An asparagine on one helix of the Gardnerella vaginalis antidote epsilon protein is the landmark of this site: CDR1, CDR2 and the framework of the starting nanobody all meet there. Everything said here about binding comes from a computed assessment of a modelled structure, with nothing measured.

Target: MFGLFNSFRKSSSGNTLSSLDNYRLTLGIELFKERGAAVLGRLHRYQKKRNISIDDDSNPSIQASNKLSDLVNTKVYCISSFDELKKFNQQLDNVEKSFLKS

Starting nanobody: QVQLQESGGGLVQAGGSLRLSCAASGSDGIIYDMGWYRQAPGKQREFVAISYGRTIKYAGSVKGRFTISRDNAKNTVYLQMNSLEPEDTAVYYCNVLYDGEEYWGQGTQVTVSA

Folding the sequences together gives this model.
Amino acid sequence: MFGLFNSFRKSSSGNTLSSLDNYRLTLGIELFKERGAAVLGRLHRYQKKRNISIDDDSNPSIQASNKLSDLVNTKVYCISSFDELKKFNQQLDNVEKSFLKS
Amino acid sequence: QVQLQESGGGLVQAGGSLRLSCAASGSDGIIYDMGWYRQAPGKQREFVAISYGRTIKYAGSVKGRFTISRDNAKNTVYLQMNSLEPEDTAVYYCNVLYDGEEYWGQGTQVTVSA
């Protein structure tokens, strides 16, 4: 995971962070993606246990997994600030609180 | 563990079409998140297309030309690539998120000649 994910972050343009802060942001993004994959996995198990169809876009847990899938699979590569990273981690917290209390 | 096998790459002239396939094996059930990324020589890997549930997303550069689809019975995702341009030349990678883990295929080369 680290090696492949690190290659995605080498060309981040448009930010003015120091070299050390860019390194720290890259590590934070890697941790977010790892945690995001785990939360998605737990949410998919929650859905399977309840026989919720992956196509049921009106179901709140499916809406949550769709949003997390977008963050983890696409928007993660556009993070360029610690403020953005914090907001992304808060989305994971919200899903855990709403569906995965344990 | 999930294993991914890509196929369908090759050499094509500009304006041509290719269809990529990625078959996932080793999962217990339907894989929710399946997608395609690409990496051109000397560039970073970039997002191309993804399917999750009924949702489909494309990178802006391929929207209208590429179509992602899936066969859940076979846990296989496809990328139909039409109106190919030399800028589409890259190694194309299948990506899957399953049961808390991320999986990548080994990649398939797509080369578009002018």

Numbering is sequential along each chain, with no antibody scheme applied. Each mutant is built on the working design, meaning the best sequence so far, and compared with it.

## Mutant 1: Y52L

The binder's Y52, in CDR2, lies against target N66, S69 and D70. With leucine there, the mutant is predicted to underperform the working design by a wide margin. No reliable pose emerges. Leucine may lack the broad ring and hydroxyl that suit this polar stretch of helix, and Y52 stays.

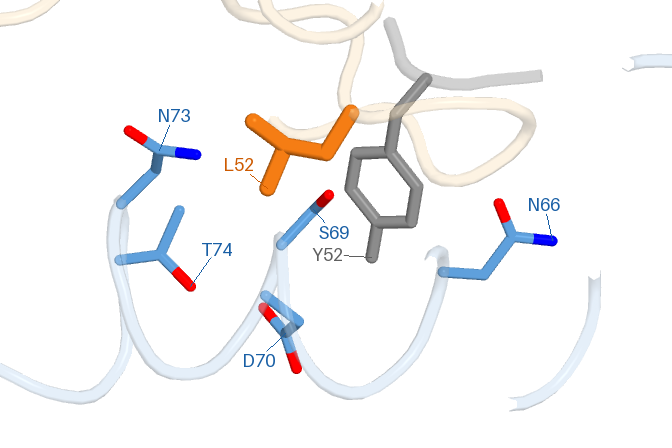
Y52L beside target N66, S69 and D70, with the old side chain gray, the new one orange and target residues blue. Here and below, any dashes link polar atoms that lie close in one sampled model; the discussion ignores those that don't recur across predictions.

## Mutant 2: D28Q+K57H+D99Q

In CDR1, D28 makes a backbone hydrogen bond to target K48, while K57 (CDR2) and D99 (CDR3) form salt bridges with target D70 and R45, respectively. This variant probably binds far worse, going by the prediction, and is dropped. The model cannot place it with confidence. Losing the charge pairs is a plausible cause, though no mutation is isolated.

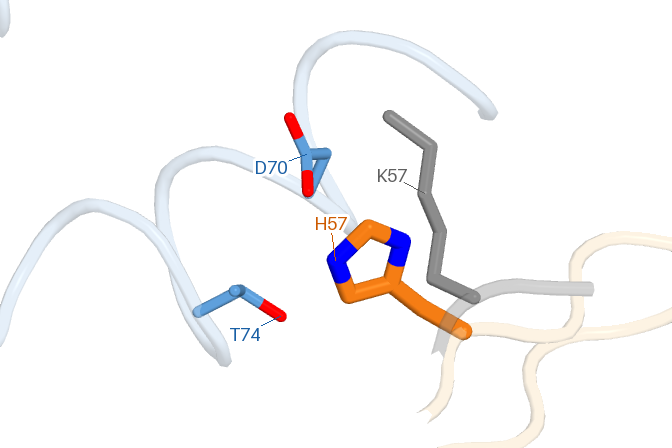
K57H near target D70 and T74.

## Mutant 3: E101F

E101 sits in the binder's CDR3 without a lasting target contact. In the model, E101F seems favorable to binding, and it enters the working design. F101 only grazes target A37, while the binder's framework R45 gains contact with target F2. So little direct contact suggests that shedding the glutamate could matter more than adding the ring.

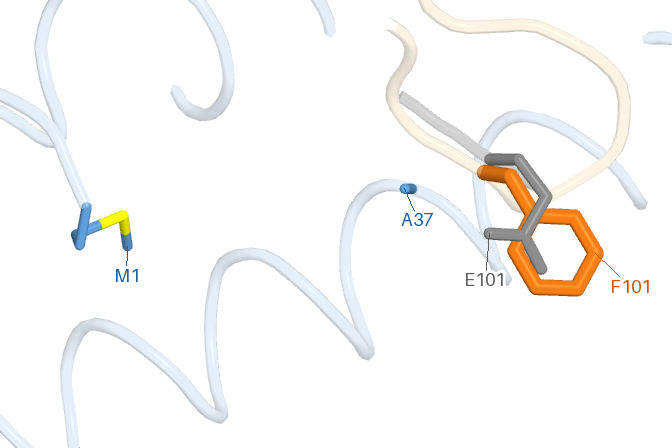
E101F with target M1 and A37.

## Mutant 4: D28I+Y52I+F101V

Binder D28 now has a salt bridge as well as its backbone bond to target K48. Y52 covers target N66, S69 and D70, and F101 brushes target A37. For this binder, the set is predicted to hinder binding severely, so it is discarded.

The nanobody adopts a different pose: I28 has no steady partner, I52 meets target Y23, R24 and L27, and V101 meets target K86. Losing Y52 is a suspect, given mutant 1, but the other mutations may contribute.

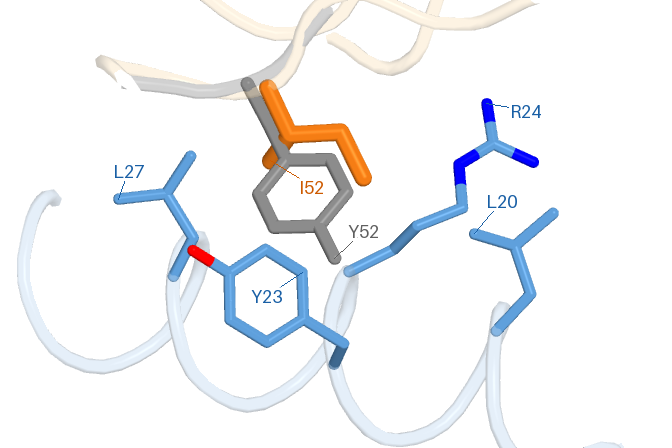
Y52I near target Y23, R24 and L27, with the old binder laid onto the new pose.

## Mutant 5: D33Q+K57H+G100A

D33 in CDR1 hydrogen-bonds to target S69 and N73. Binder K57 pairs with target D70, close to the like charge of target K75, and G100 in CDR3 skims target A37, A38 and G41. The variant is expected to leave the binder much less able to bind, and is set aside. It yields no dependable pose. Extra length at 33, lost charge at 57 or crowding at 100 could each be responsible.

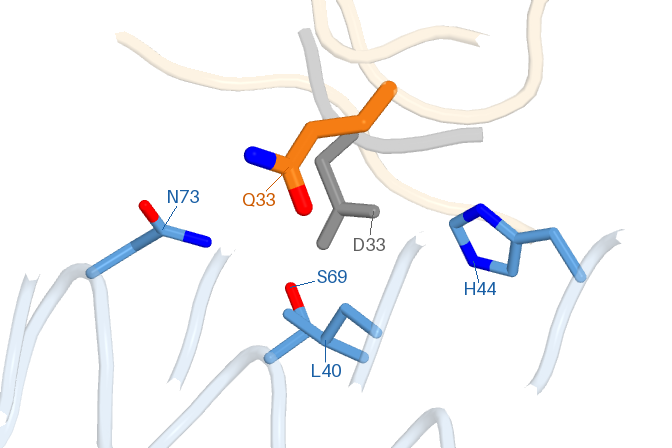
D33Q among target L40, H44, S69 and N73.

## Mutant 6: N95Q

N95, at the base of CDR3, lightly touches target N73. Against the working design, N95Q is computed to underperform, so asparagine stays. Q95 keeps the light touch, but packing is lost between binder R45 and target F2, and between binder L97 and target V72. The extra methylene may nudge the surrounding interface out of place.

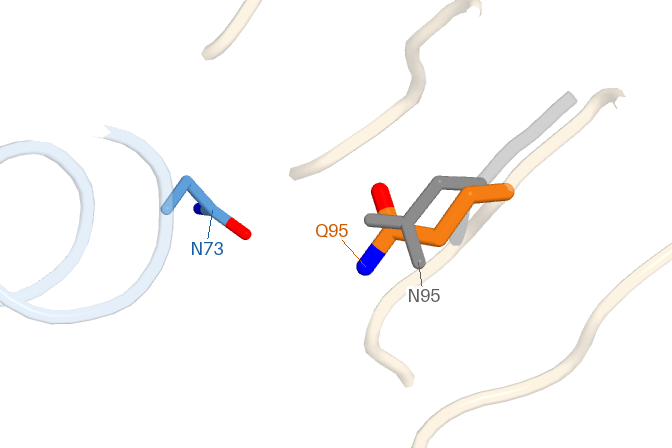
N95Q next to target N73.

## Mutant 7: D33M

Here binder D33, hydrogen-bonded to target S69 and N73, changes alone. The prediction is that the methionine variant probably binds far worse, and it is not kept. No convincing pose is found. A long, nonpolar side chain is presumably a poor replacement for a short one that accepts hydrogen bonds from a hydroxyl and an amide.

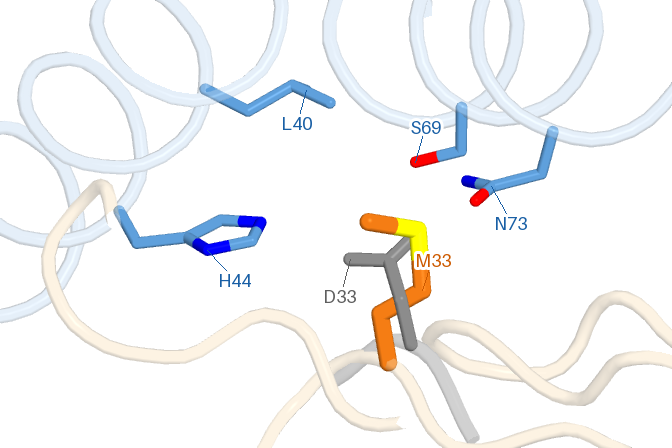
D33M among target L40, H44, S69 and N73.

## Mutant 8: E102L

E102 in CDR3 forms a salt bridge with target K33. Placed in the working design, E102L seems strongly favorable to predicted binding, and it is carried forward.

L102 rests against target K33, A37 and V72. Binder L97 shifts from target V72 to A37 and L40, framework Y37 gains a hydrogen bond to target N73, and binder D28 loses its backbone bond to target K48. This patch, including the lysine's carbon chain, is largely nonpolar, so covering it is probably worth more than a salt bridge competing with water.

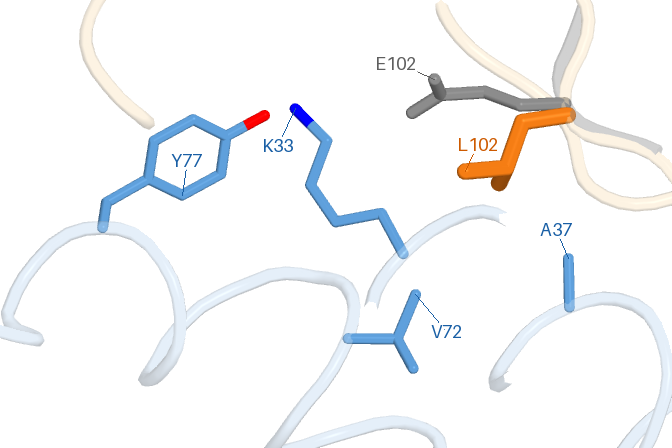
E102L with target K33, A37, V72 and Y77.

## Mutant 9: Y32F+D33R+I50L

Y32 in CDR1 leans on target H44 and I54, its neighbor D33 bonds to target S69 and N73, and I50 in CDR2 touches that same N73. Together the mutations greatly hinder modelled binding, and none is kept. The pose is too uncertain to read. A long, positive arginine at 33 is the likeliest problem after D33M, though it is not tested alone.

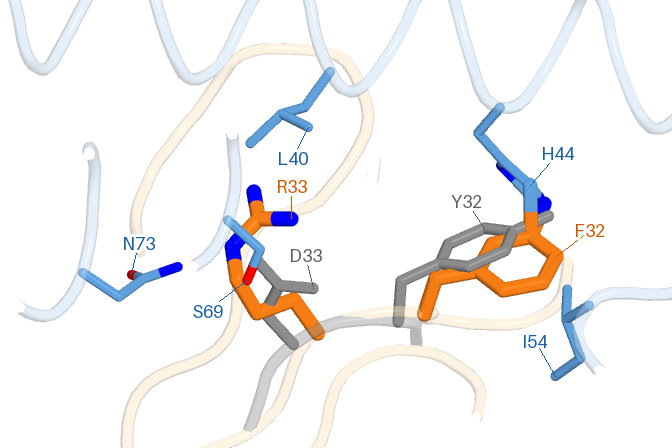
D33R and Y32F near target H44, I54, S69 and N73.

## Mutant 10: F101Y

Binder F101 makes only glancing contact with target A37. F101Y is expected to leave the binder about as able to bind, so phenylalanine remains. Y101 grazes the same alanine, although binder Y37 loses a hydrogen bond to target N73. The position seems peripheral enough to accommodate a hydroxyl.

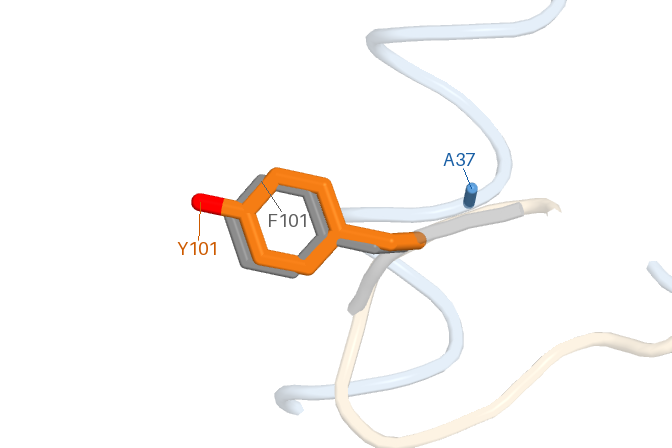
F101Y beside target A37.

## Mutant 11: Y32Q+N95L+L102D

Binder Y32 contacts target H44 and I54, N95 brushes target N73, and L102 covers target K33, A37 and V72. The set is predicted to fall far short of the working design, which stands.

Q32 keeps the tyrosine's partners and adds a hydrogen bond to target H44, and L95 still brushes target N73. D102, however, scarcely reaches target K33 and A37. Hydrogen bonds from binder Y37 to target N73 and binder G100 to target A38 disappear. Putting charge back on the nonpolar patch plausibly explains part of the loss.

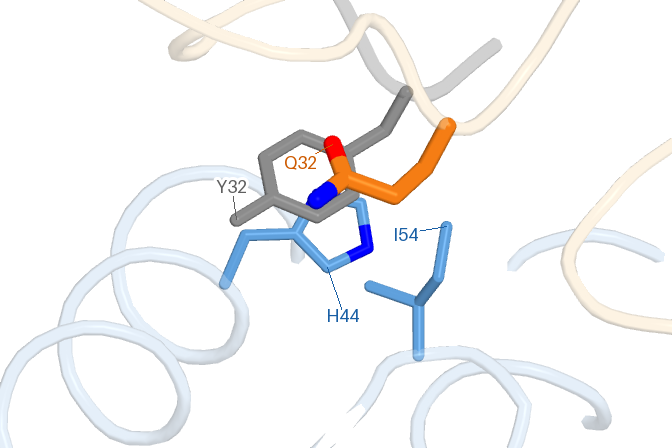
Y32Q with target H44 and I54.

## Mutant 12: Y52R+N95Y+L102Y

Binder Y52 lies along target N66, S69 and D70, N95 is just within reach of target N73, and L102 sits on target K33, A37 and V72. As modelled, the variant probably binds much more weakly, and it is dropped.

R52 hydrogen-bonds to target H44, S65 and N66, Y95 bonds to target N73, and Y102 keeps the leucine's partners. Meanwhile binder D33 and Y37 lose bonds to target N73, as does G100 to target A38. The new bonds may displace more valuable ones, with no single mutation clearly to blame.

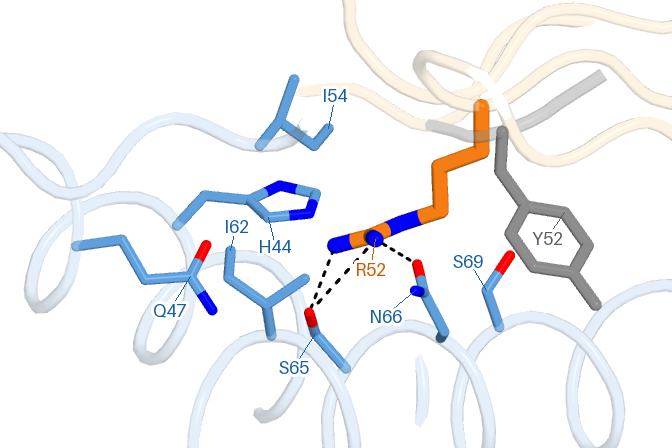
Y52R near target H44, I54, S65 and N66.

## Mutant 13: Y32T+D33N+I56T

Binder Y32 rests on target H44 and I54, D33 bonds to target S69 and N73, and I56 in CDR2 has no steady partner. The combination appears favorable to computed binding, and all three join the working design.

T32 retains contact with target H44, N33 preserves the aspartate's bonds, and T56 stays free. Binder Y52 gains a hydrogen bond to the backbone of target N66, while binder K57 takes over its packing against target D70. Asparagine offers aspartate's reach without its charge, which may suit this spot, but the credit belongs to the set.

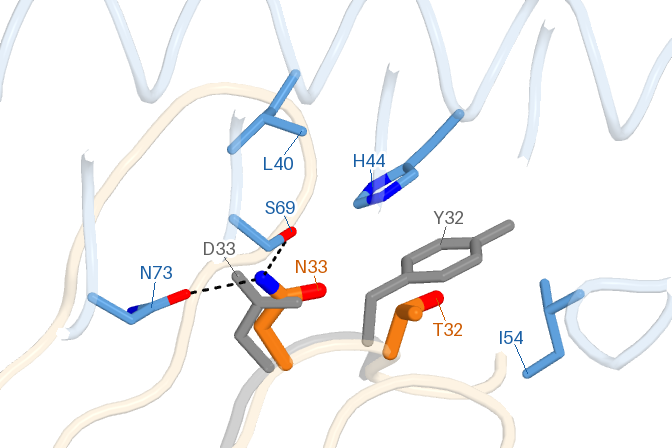
D33N and Y32T near target H44, I54, S69 and N73.

## Mutant 14: L97F

L97 in CDR3 nestles against target A37 and L40. For this binder, L97F is predicted to hinder binding badly, so leucine stays. F97 additionally reaches target G41 and H44, but binder N33 and Y37 lose hydrogen bonds to target N73, and Y52 loses its bond to target N66. The larger ring probably acts as a wedge, disturbing the polar contacts on the neighboring helix.

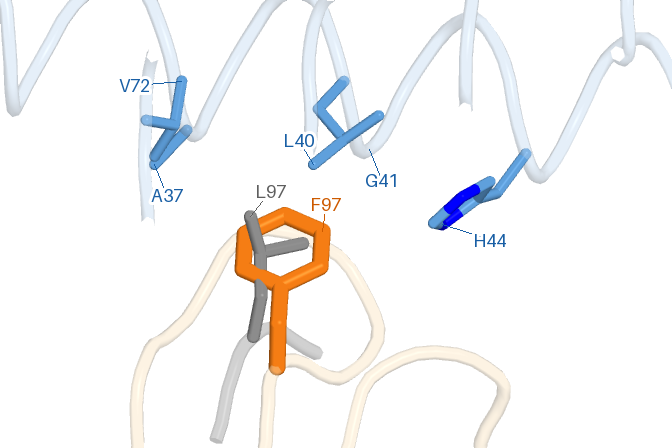
L97F among target A37, L40, G41 and H44.

## Mutant 15: F101L

Binder F101 still only skims target A37. F101L is expected to leave binding essentially as it was, and the working design is unchanged. L101 makes the same faint contact. With phenylalanine, tyrosine and leucine faring alike, an aromatic ring seems unnecessary here.

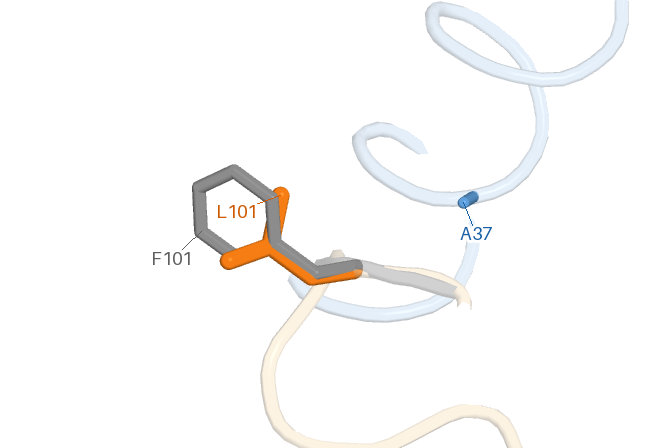
F101L beside target A37.

## Mutant 16: I50V

Binder I50 sits against target N73. In predicted binding, I50V roughly matches the working design, which keeps isoleucine. V50 touches target N73 and T74, and binder T32 gains a hydrogen bond to target H44. Binder Y52 loses its bond to target N66, and K57 its packing on target D70. These shifts may simply offset one another.

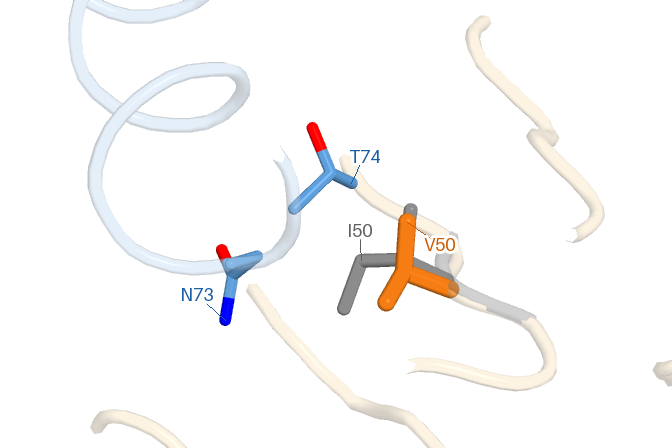
I50V with target N73 and T74.

## Mutant 17: Y52L

Binder Y52 now lies on target N66 and S69 and hydrogen-bonds to the N66 backbone. In this background too, the prediction says the leucine variant probably binds far worse, so tyrosine stays. L52 keeps the packing without that bond, and hydrogen bonds from binder N33 to target N73 and binder R54 to target D55 also go. Since leucine also fared poorly before Y52 had its backbone bond, the ring's shape likely matters in itself.

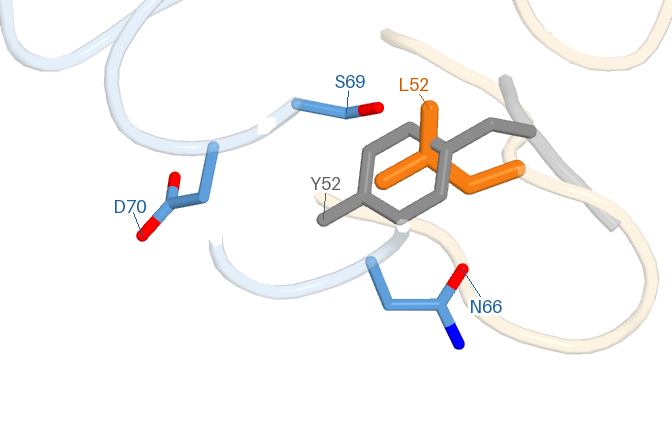
Y52L beside target N66, S69 and D70.

## Mutant 18: L102I

Binder L102 lies against target K33 and A37. L102I seems unfavorable to modelled binding and is not adopted. I102 has the same partners and binder T32 gains a hydrogen bond to target H44, but the backbone bond between binder G100 and target A38 is lost. Isoleucine branches closer to the main chain, which may alter how CDR3 sits.

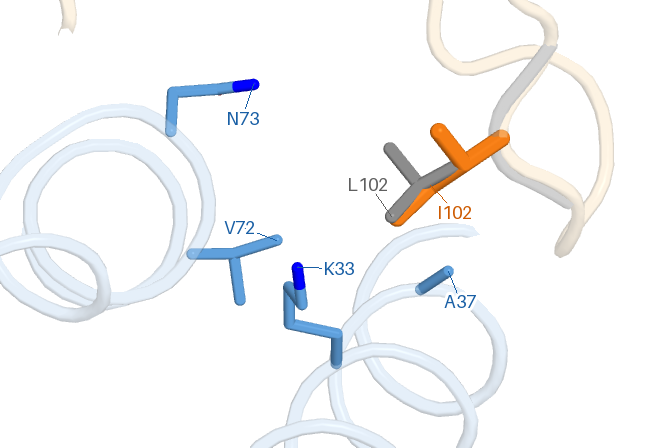
L102I with target K33, A37, V72 and N73.

## What this target wants

The best design overall is Y32T+D33N+I56T+E101F+E102L, with a confidently modelled interface and far better predicted binding than the start.

Final nanobody: QVQLQESGGGLVQAGGSLRLSCAASGSDGIITNMGWYRQAPGKQREFVAISYGRTTKYAGSVKGRFTISRDNAKNTVYLQMNSLEPEDTAVYYCNVLYDGFLYWGQGTQVTVSA

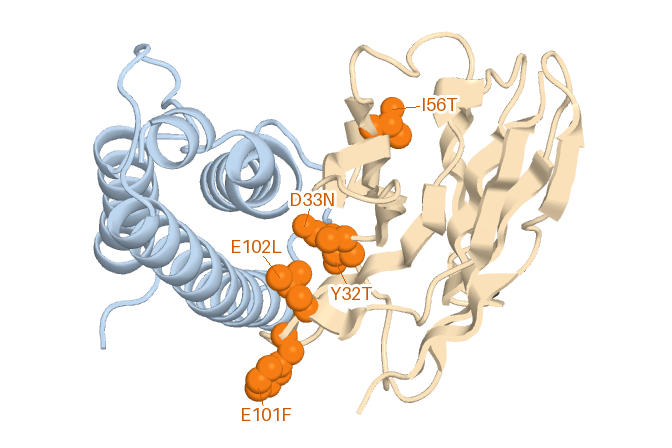
The final complex, with the target pale blue, the binder pale orange and side chains that differ from the start as orange spheres.

Around target N73, the predictions favor precisely placed polar groups. That means a short hydrogen-bonding residue, asparagine or aspartate, at binder position 33, and tyrosine at 52 along target N66 and S69. Framework Y37 also bonds to target N73, while binder position 50 accepts isoleucine or valine.

On the patch formed by target K33, A37 and L40, they favor leucines at binder positions 97 and 102, with the G100 backbone bonded to target A38. Binder position 101 is more forgiving, taking phenylalanine, tyrosine or leucine. The salt bridges from binder K57 to target D70 and binder D99 to target R45 look worth keeping, although they are changed only in combinations.

The predictions argue against leucine at binder position 52, long side chains at 33, glutamine at 95, phenylalanine at 97, and an acid or isoleucine at 102. Added contacts do not guarantee better predicted binding, particularly when they cost the established hydrogen bonds to target N73.